# Reading a Thioredoxin Surface Through Nanobody Swaps

The most distinctive residue at this site is a phenylalanine, a broad aromatic on a helix, with an alanine, a valine and a methionine following it in the adjoining loop. It belongs to thioredoxin from Bacillales, a small protein that reduces disulfide bonds in other proteins. The chain shown may be one domain of the full sequence.

Target sequence: MAIVHVTDQTFETEVEKQEGTVLVDFWATWCGPCKMLSPVLDDFESEFGDQLKVAKINVDDNLQTTGNFAVMGVPTLILFQDGVAIDQVSGYRSKDQIKAWIDSQTK

The phenylalanine is Phe69. Beyond it and the loop (Ala70, Val71, Met72) runs a strand stretch from Val84 to Ser90, where greasy residues give way to the charged Asp87 and the polar Gln88. Trp101 and Gln105 lie on another helix.

The binder is a nanobody, numbered sequentially along its chain.

Starting design: QVQLVESGGGLVQPGRSLRLSCAASGYDLSRYILAWYRQAPGKQRELVASISRSGFPEYADSVKGRFTISRDNGKNTVYLQMNSLKPEDTAVYYCNVVGSPYWGQGTQVTVSS

In its modelled complex, CDR1 placed Tyr32 on the target's Val84 and Ile33 on Asp87 and Gln88. In CDR2, Arg53 packed on Ile86 and hydrogen-bonded to Gln105, while Glu58 hydrogen-bonded to Ser90. In CDR3, Val98 covered Phe69 and Ala70, and Gly99 paired backbone to backbone with Asn68. Framework Leu47 rested on Ala70 and Met72.

Structures and outcomes alike are computed, not measured: the complexes were predicted, then scored at the interface. Each trial changed the working design, the best so far.

## Trial 1: Y59L and V98W

Y59L in CDR2 and V98W in CDR3 together scored below the starting design, which stayed the working design. Tyr59 had made only marginal contact with Met72, but Val98 sat on Phe69 and Ala70. Neither new side chain could be placed reliably. Tryptophan may simply be too large for valine's spot, though the pair leaves the blame unassigned.

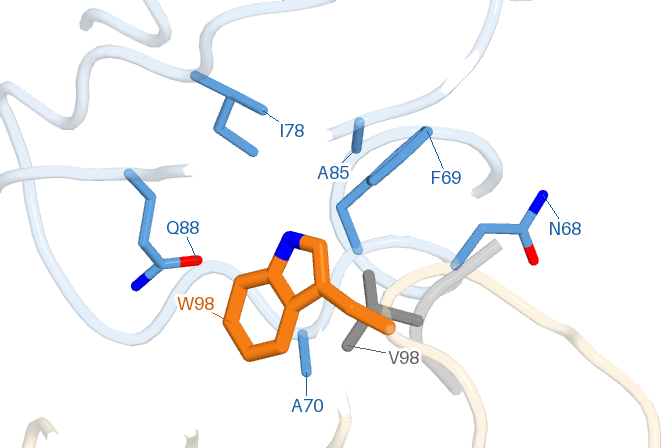
Close-up of V98W, with the old side chain gray, the new one orange and target residues, including Phe69 and Ala70, blue. Each close-up shows one of several predicted models, with close polar atoms joined by dashes; the text follows the consensus of the predictions, so the two can differ.

## Trial 2: S52R and G99K

With S52R in CDR2 and G99K in CDR3, the design scored below the working design and was dropped. Ser52 had lightly touched Asp87 and Gln88; Gly99 had bonded to Asn68 through its backbone. The model was unsure where either new residue went. Both swaps put a long, charged chain where a small residue had been, a plausible source of trouble.

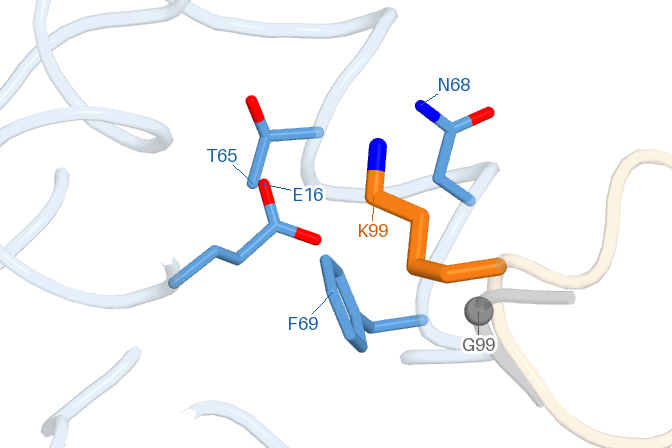
Close-up of G99K, the variant laid onto the earlier design's pose, near Glu16, Asn68 and Phe69.

## Trial 3: I33A and S52V

I33A in CDR1 joined S52V in CDR2, and the result scored below the working design, which was kept. Ile33 had packed on Asp87 and Gln88, while Ser52 only grazed them. The replacements had no dependable position. Alanine offers less greasy surface than isoleucine, which may have contributed.

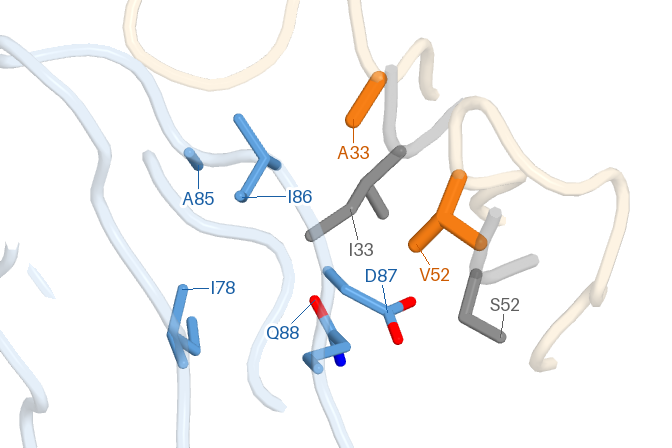
Close-up of I33A and S52V near Ile86, Asp87 and Gln88.

## Trial 4: G55L

The single swap G55L, in CDR2, scored above the working design and was carried forward. Neither the old glycine nor the new leucine held a steady contact with the target. Changes appeared nearby instead: Ile33 now also packed on Ile86, and the backbone of Ser54 hydrogen-bonded to Asp87. Those gains may account for the result, but leucine's own contacts do not.

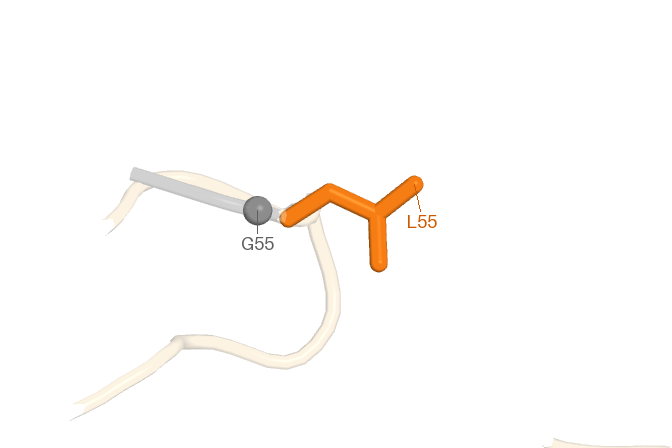
Close-up of G55L, with no target residue close enough to be drawn.

## Trial 5: I33F and V98I

I33F and V98I, tried as a pair, scored far below the working design, which stayed in place. Ile33 had been packing along Ala85, Ile86, Asp87 and Gln88, and Val98 on Phe69 and Ala70. Neither replacement settled into a trustworthy position. Phenylalanine is bulkier than isoleucine and may not fit, but this pair alone cannot separate the two effects.

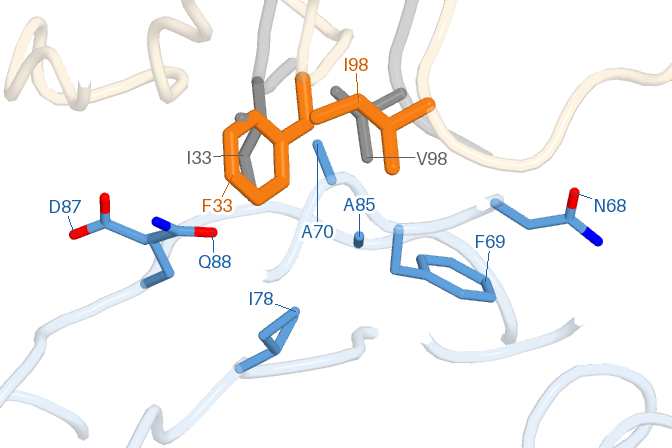
Close-up of I33F and V98I near Phe69, Ala70, Asp87 and Gln88.

## Trial 6: I33N and E58S

I33N in CDR1 and E58S in CDR2 scored far below the working design, so neither was kept. The first replaced a greasy side chain on the Ala85 to Gln88 stretch with a polar one; the second replaced the glutamate that hydrogen-bonded to Ser90. The predicted positions of both were uncertain. Losing greasy surface at position 33 is one likely factor.

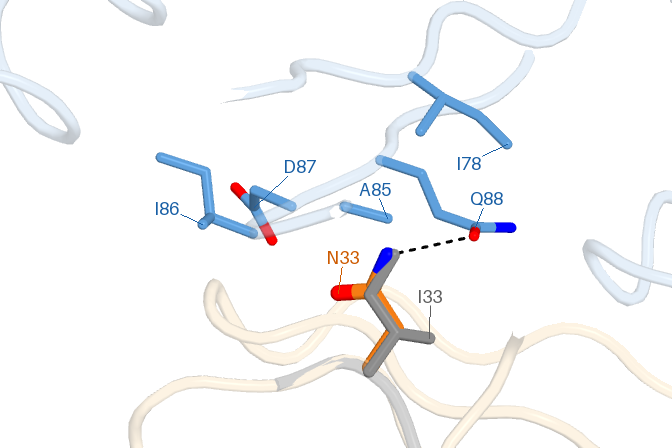
Close-up of I33N near Ala85, Ile86, Asp87 and Gln88.

## Trial 7: I33F

This time I33F was tried alone, and it scored far below the working design, which did not change. The same contacts with Ala85, Ile86, Asp87 and Gln88 were at stake, and the phenylalanine again had no reliable placement. So this swap is predicted to be harmful without any partner, probably because the larger aromatic ring suits the spot poorly.

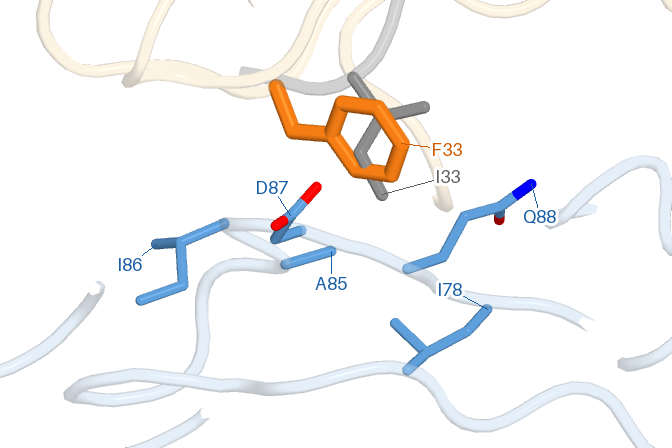
Close-up of I33F near Ala85, Ile86, Asp87 and Gln88.

## Trial 8: P57T and E58M

P57T and E58M, neighbors in CDR2, together scored above the working design and became part of it. Position 57 had no steady target contact before or after. At 58, glutamate's hydrogen bond to Ser90 gave way to methionine packing on Met72. Matching one greasy side chain with another may have helped, although P57T could have contributed too.

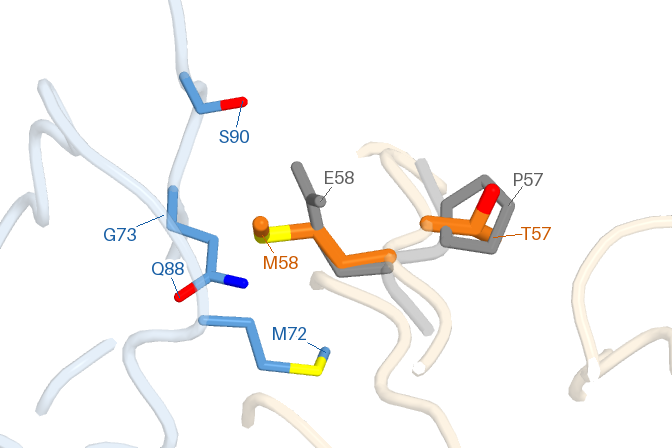
Close-up of E58M and P57T near Met72, Gln88 and Ser90.

## Trial 9: R53Q

R53Q, a lone swap in CDR2, scored below the working design and was set aside. Arg53 had packed on Ile86 and Asp87, hydrogen-bonded to Asp87 through its own backbone, and used its side chain to bond both Gln105 and that residue's backbone. Gln53 kept only the packing on Ile86 and a hydrogen bond to Gln105. Being shorter and uncharged, glutamine probably cannot cover as much.

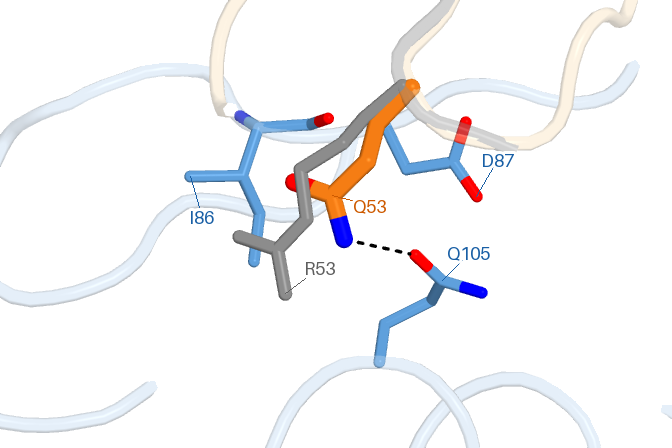
Close-up of R53Q near Ile86, Asp87 and Gln105.

## Trial 10: I33T

I33T, alone in CDR1, scored far below the working design, which was retained. Ile33 had still been packing on Ala85, Ile86, Asp87 and Gln88; Thr33 could not be positioned with confidence. Threonine is smaller and carries a polar hydroxyl, so it likely makes a weaker greasy contact here.

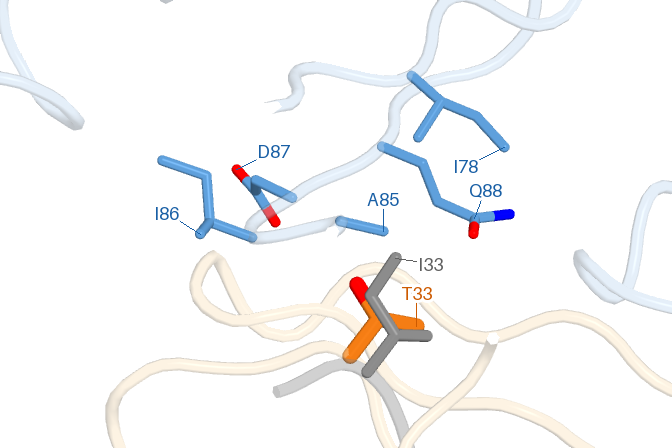
Close-up of I33T near Ala85, Ile86, Asp87 and Gln88.

## Trial 11: S50R and Y59A

S50R and Y59A, both in CDR2, scored far below the working design and went no further. Beforehand, Ser50 brushed Gln88 and Tyr59 brushed Met72, both weakly. Neither new side chain had a clear pose. Such slight contacts do not explain so large a drop, though arginine's bulk at 50 may be part of it.

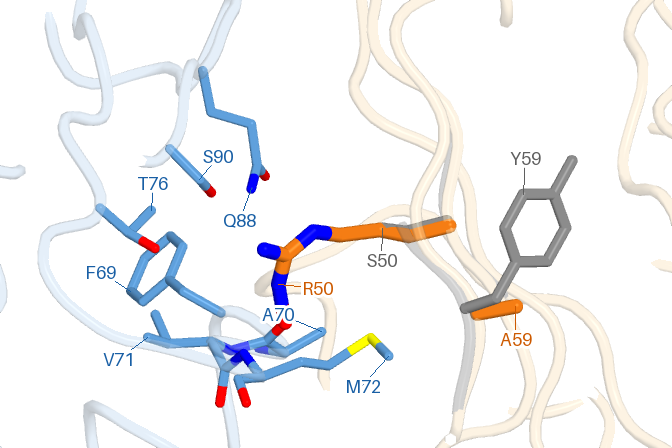
Close-up of S50R and Y59A near Met72, Gln88 and Ser90.

## Trial 12: S54K

S54K, a single CDR2 swap, scored far below the working design, leaving it unchanged. Ser54 had hydrogen-bonded to Asp87 through both its backbone and its side chain. Lysine's positive charge might seem a match for that aspartate, yet its placement was unreliable. The likelier problem is size: a long chain replaced a small one.

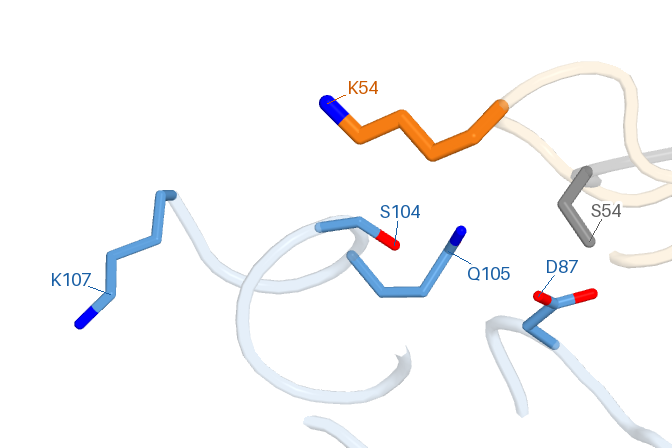
Close-up of S54K near Asp87, Ser104 and Gln105.

## Trial 13: R31G and G99Y

R31G in CDR1, combined with G99Y in CDR3, scored far below the working design and was rejected. Arg31 had only lightly met Ala85 and Ile86, whereas Gly99 held the backbone pairing with Asn68. The model settled on no clear position for either replacement. Tyrosine's bulk may have disturbed that pairing, but the trial does not isolate it.

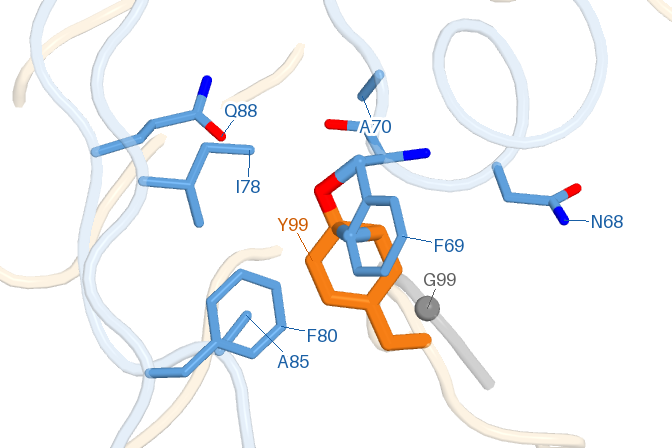
Close-up of G99Y near Asn68, Phe69 and Ala70.

## Trial 14: I33M and V98W

I33M and V98W scored far below the working design, which carried on as before. The swaps touched both greasy anchors: Ile33 on Ala85 through Gln88, and Val98 on Phe69 and Ala70. Neither new residue was placed convincingly. Both remain greasy, so a poor fit in size or shape is a more likely cause than polarity.

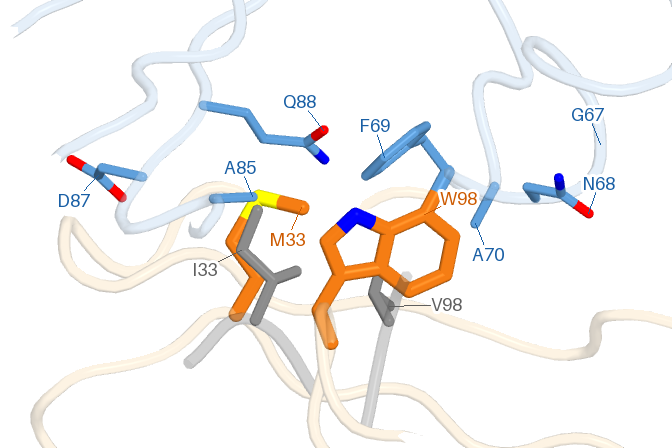
Close-up of V98W and I33M near Phe69, Ala70, Asp87 and Gln88.

## Trial 15: S52G and F56L

S52G and F56L, both in CDR2, scored far above the working design and were carried forward. On paper they gave up contacts. Ser52 had packed on and hydrogen-bonded to Asp87, while Gly52 made only faint contact with Ile86 and Asp87; Phe56 had covered Gln88, Val89 and Ser90, while Leu56 kept Val89. Elsewhere, Arg53 gained a backbone pairing with Ile86, and Met58 packed on Gln88. The smaller side chains may have let their neighbors settle closer.

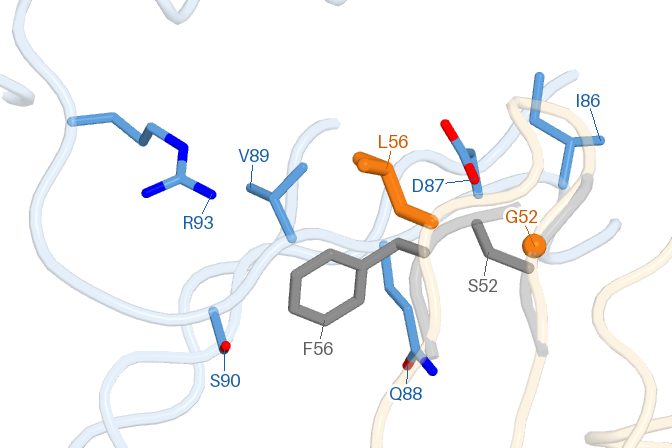
Close-up of F56L and S52G near Ile86, Asp87, Gln88 and Val89.

## Trial 16: S100T

S100T, a lone CDR3 swap, scored above the working design and was adopted. Neither serine nor threonine held a steady contact with the target, so the contacts offer no explanation for the gain.

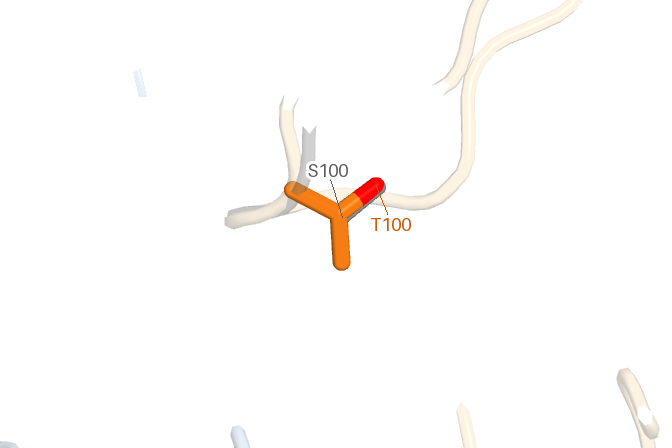
Close-up of S100T, with no target residue close enough to be drawn.

## Trial 17: G52V and S54Y

G52V and S54Y, again in CDR2, scored far below the working design and were discarded. Gly52 had barely met Ile86 and Asp87, but Ser54 was hydrogen-bonded to Asp87 by backbone and side chain. The new pair had no dependable pose. Both swaps added bulk in a tight stretch, which may be what the model penalized.

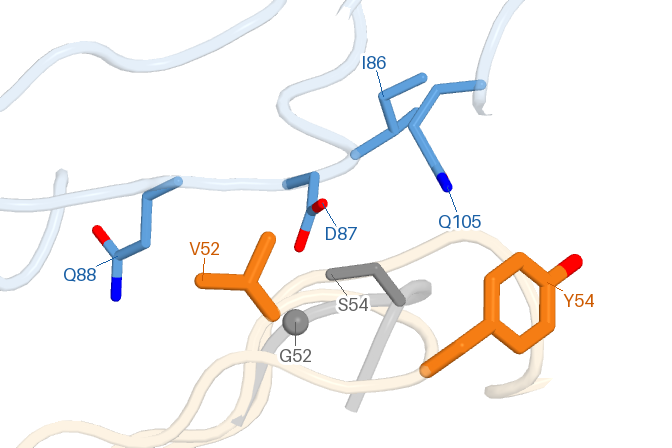
Close-up of S54Y and G52V, the variant laid onto the earlier design's pose, near Ile86, Asp87 and Gln105.

## Trial 18: G52S and M58N

G52S and M58N scored far below the working design, which was left as it stood. Ser52 did pack on and hydrogen-bond to Asp87, and Leu56 gained packing on Gln88. But Asn58 kept only Met72, where Met58 had also covered Gln88 and Ser90. Ile33 lost Ile86, and Ser50 lost its hydrogen bond to Gln88. Polar asparagine probably makes a poorer greasy contact than methionine.

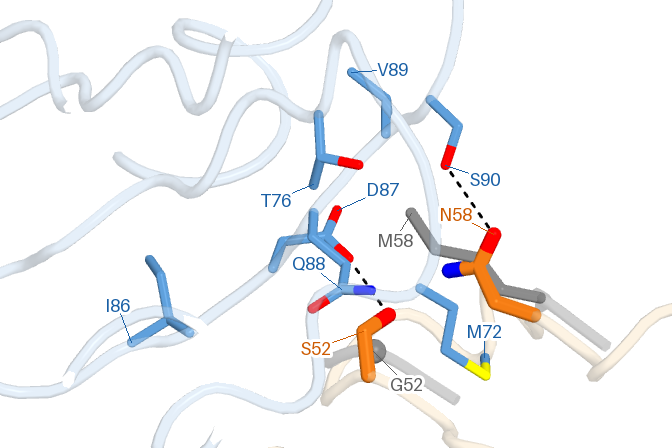
Close-up of M58N and G52S near Met72, Asp87, Gln88 and Ser90.

## The final design

The best design overall was the one adopted in trial 16, carrying G55L, P57T, E58M, S52G, F56L and S100T. It scored far above the start, with a confidently predicted interface.

Final design: QVQLVESGGGLVQPGRSLRLSCAASGYDLSRYILAWYRQAPGKQRELVASIGRSLLTMYADSVKGRFTISRDNGKNTVYLQMNSLKPEDTAVYYCNVVGTPYWGQGTQVTVSS

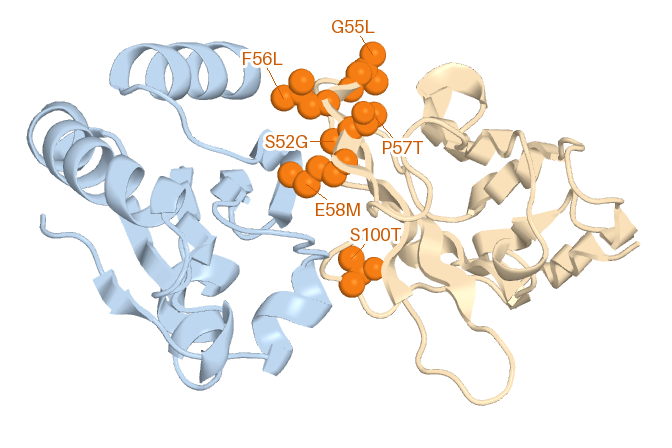
The whole final complex, with the target pale blue, the binder pale orange and the side chains that differ from the start as orange spheres.

## What this target wants from a binder

The predictions favor isoleucine at 33, packed along Ala85 to Gln88. Phenylalanine and threonine each failed to match it alone; alanine, asparagine and methionine also scored below, though with partners. Valine at 98, over Phe69 and Ala70, looks worth keeping, but its replacements were never tested alone.

In CDR2, keep a long, charged arginine at 53 to span Ile86, Asp87 and Gln105, and a small serine at 54 beside Asp87. Glycine at 52 and leucine at 56 arrived together, so their credit is shared; bulkier residues at 52 always scored below, but always with a partner. At 58, a greasy methionine reaching Met72 is favored over polar choices, again on paired evidence. Gly99, which pairs with Asn68 through its backbone, is best left small, with the same caution.

Leucine at 55 and threonine at 100 were each favored alone without touching the target, a reminder that contacts do not explain every gain. The main thing to avoid is bulk beside Asp87: an opposite charge did not rescue lysine at 54.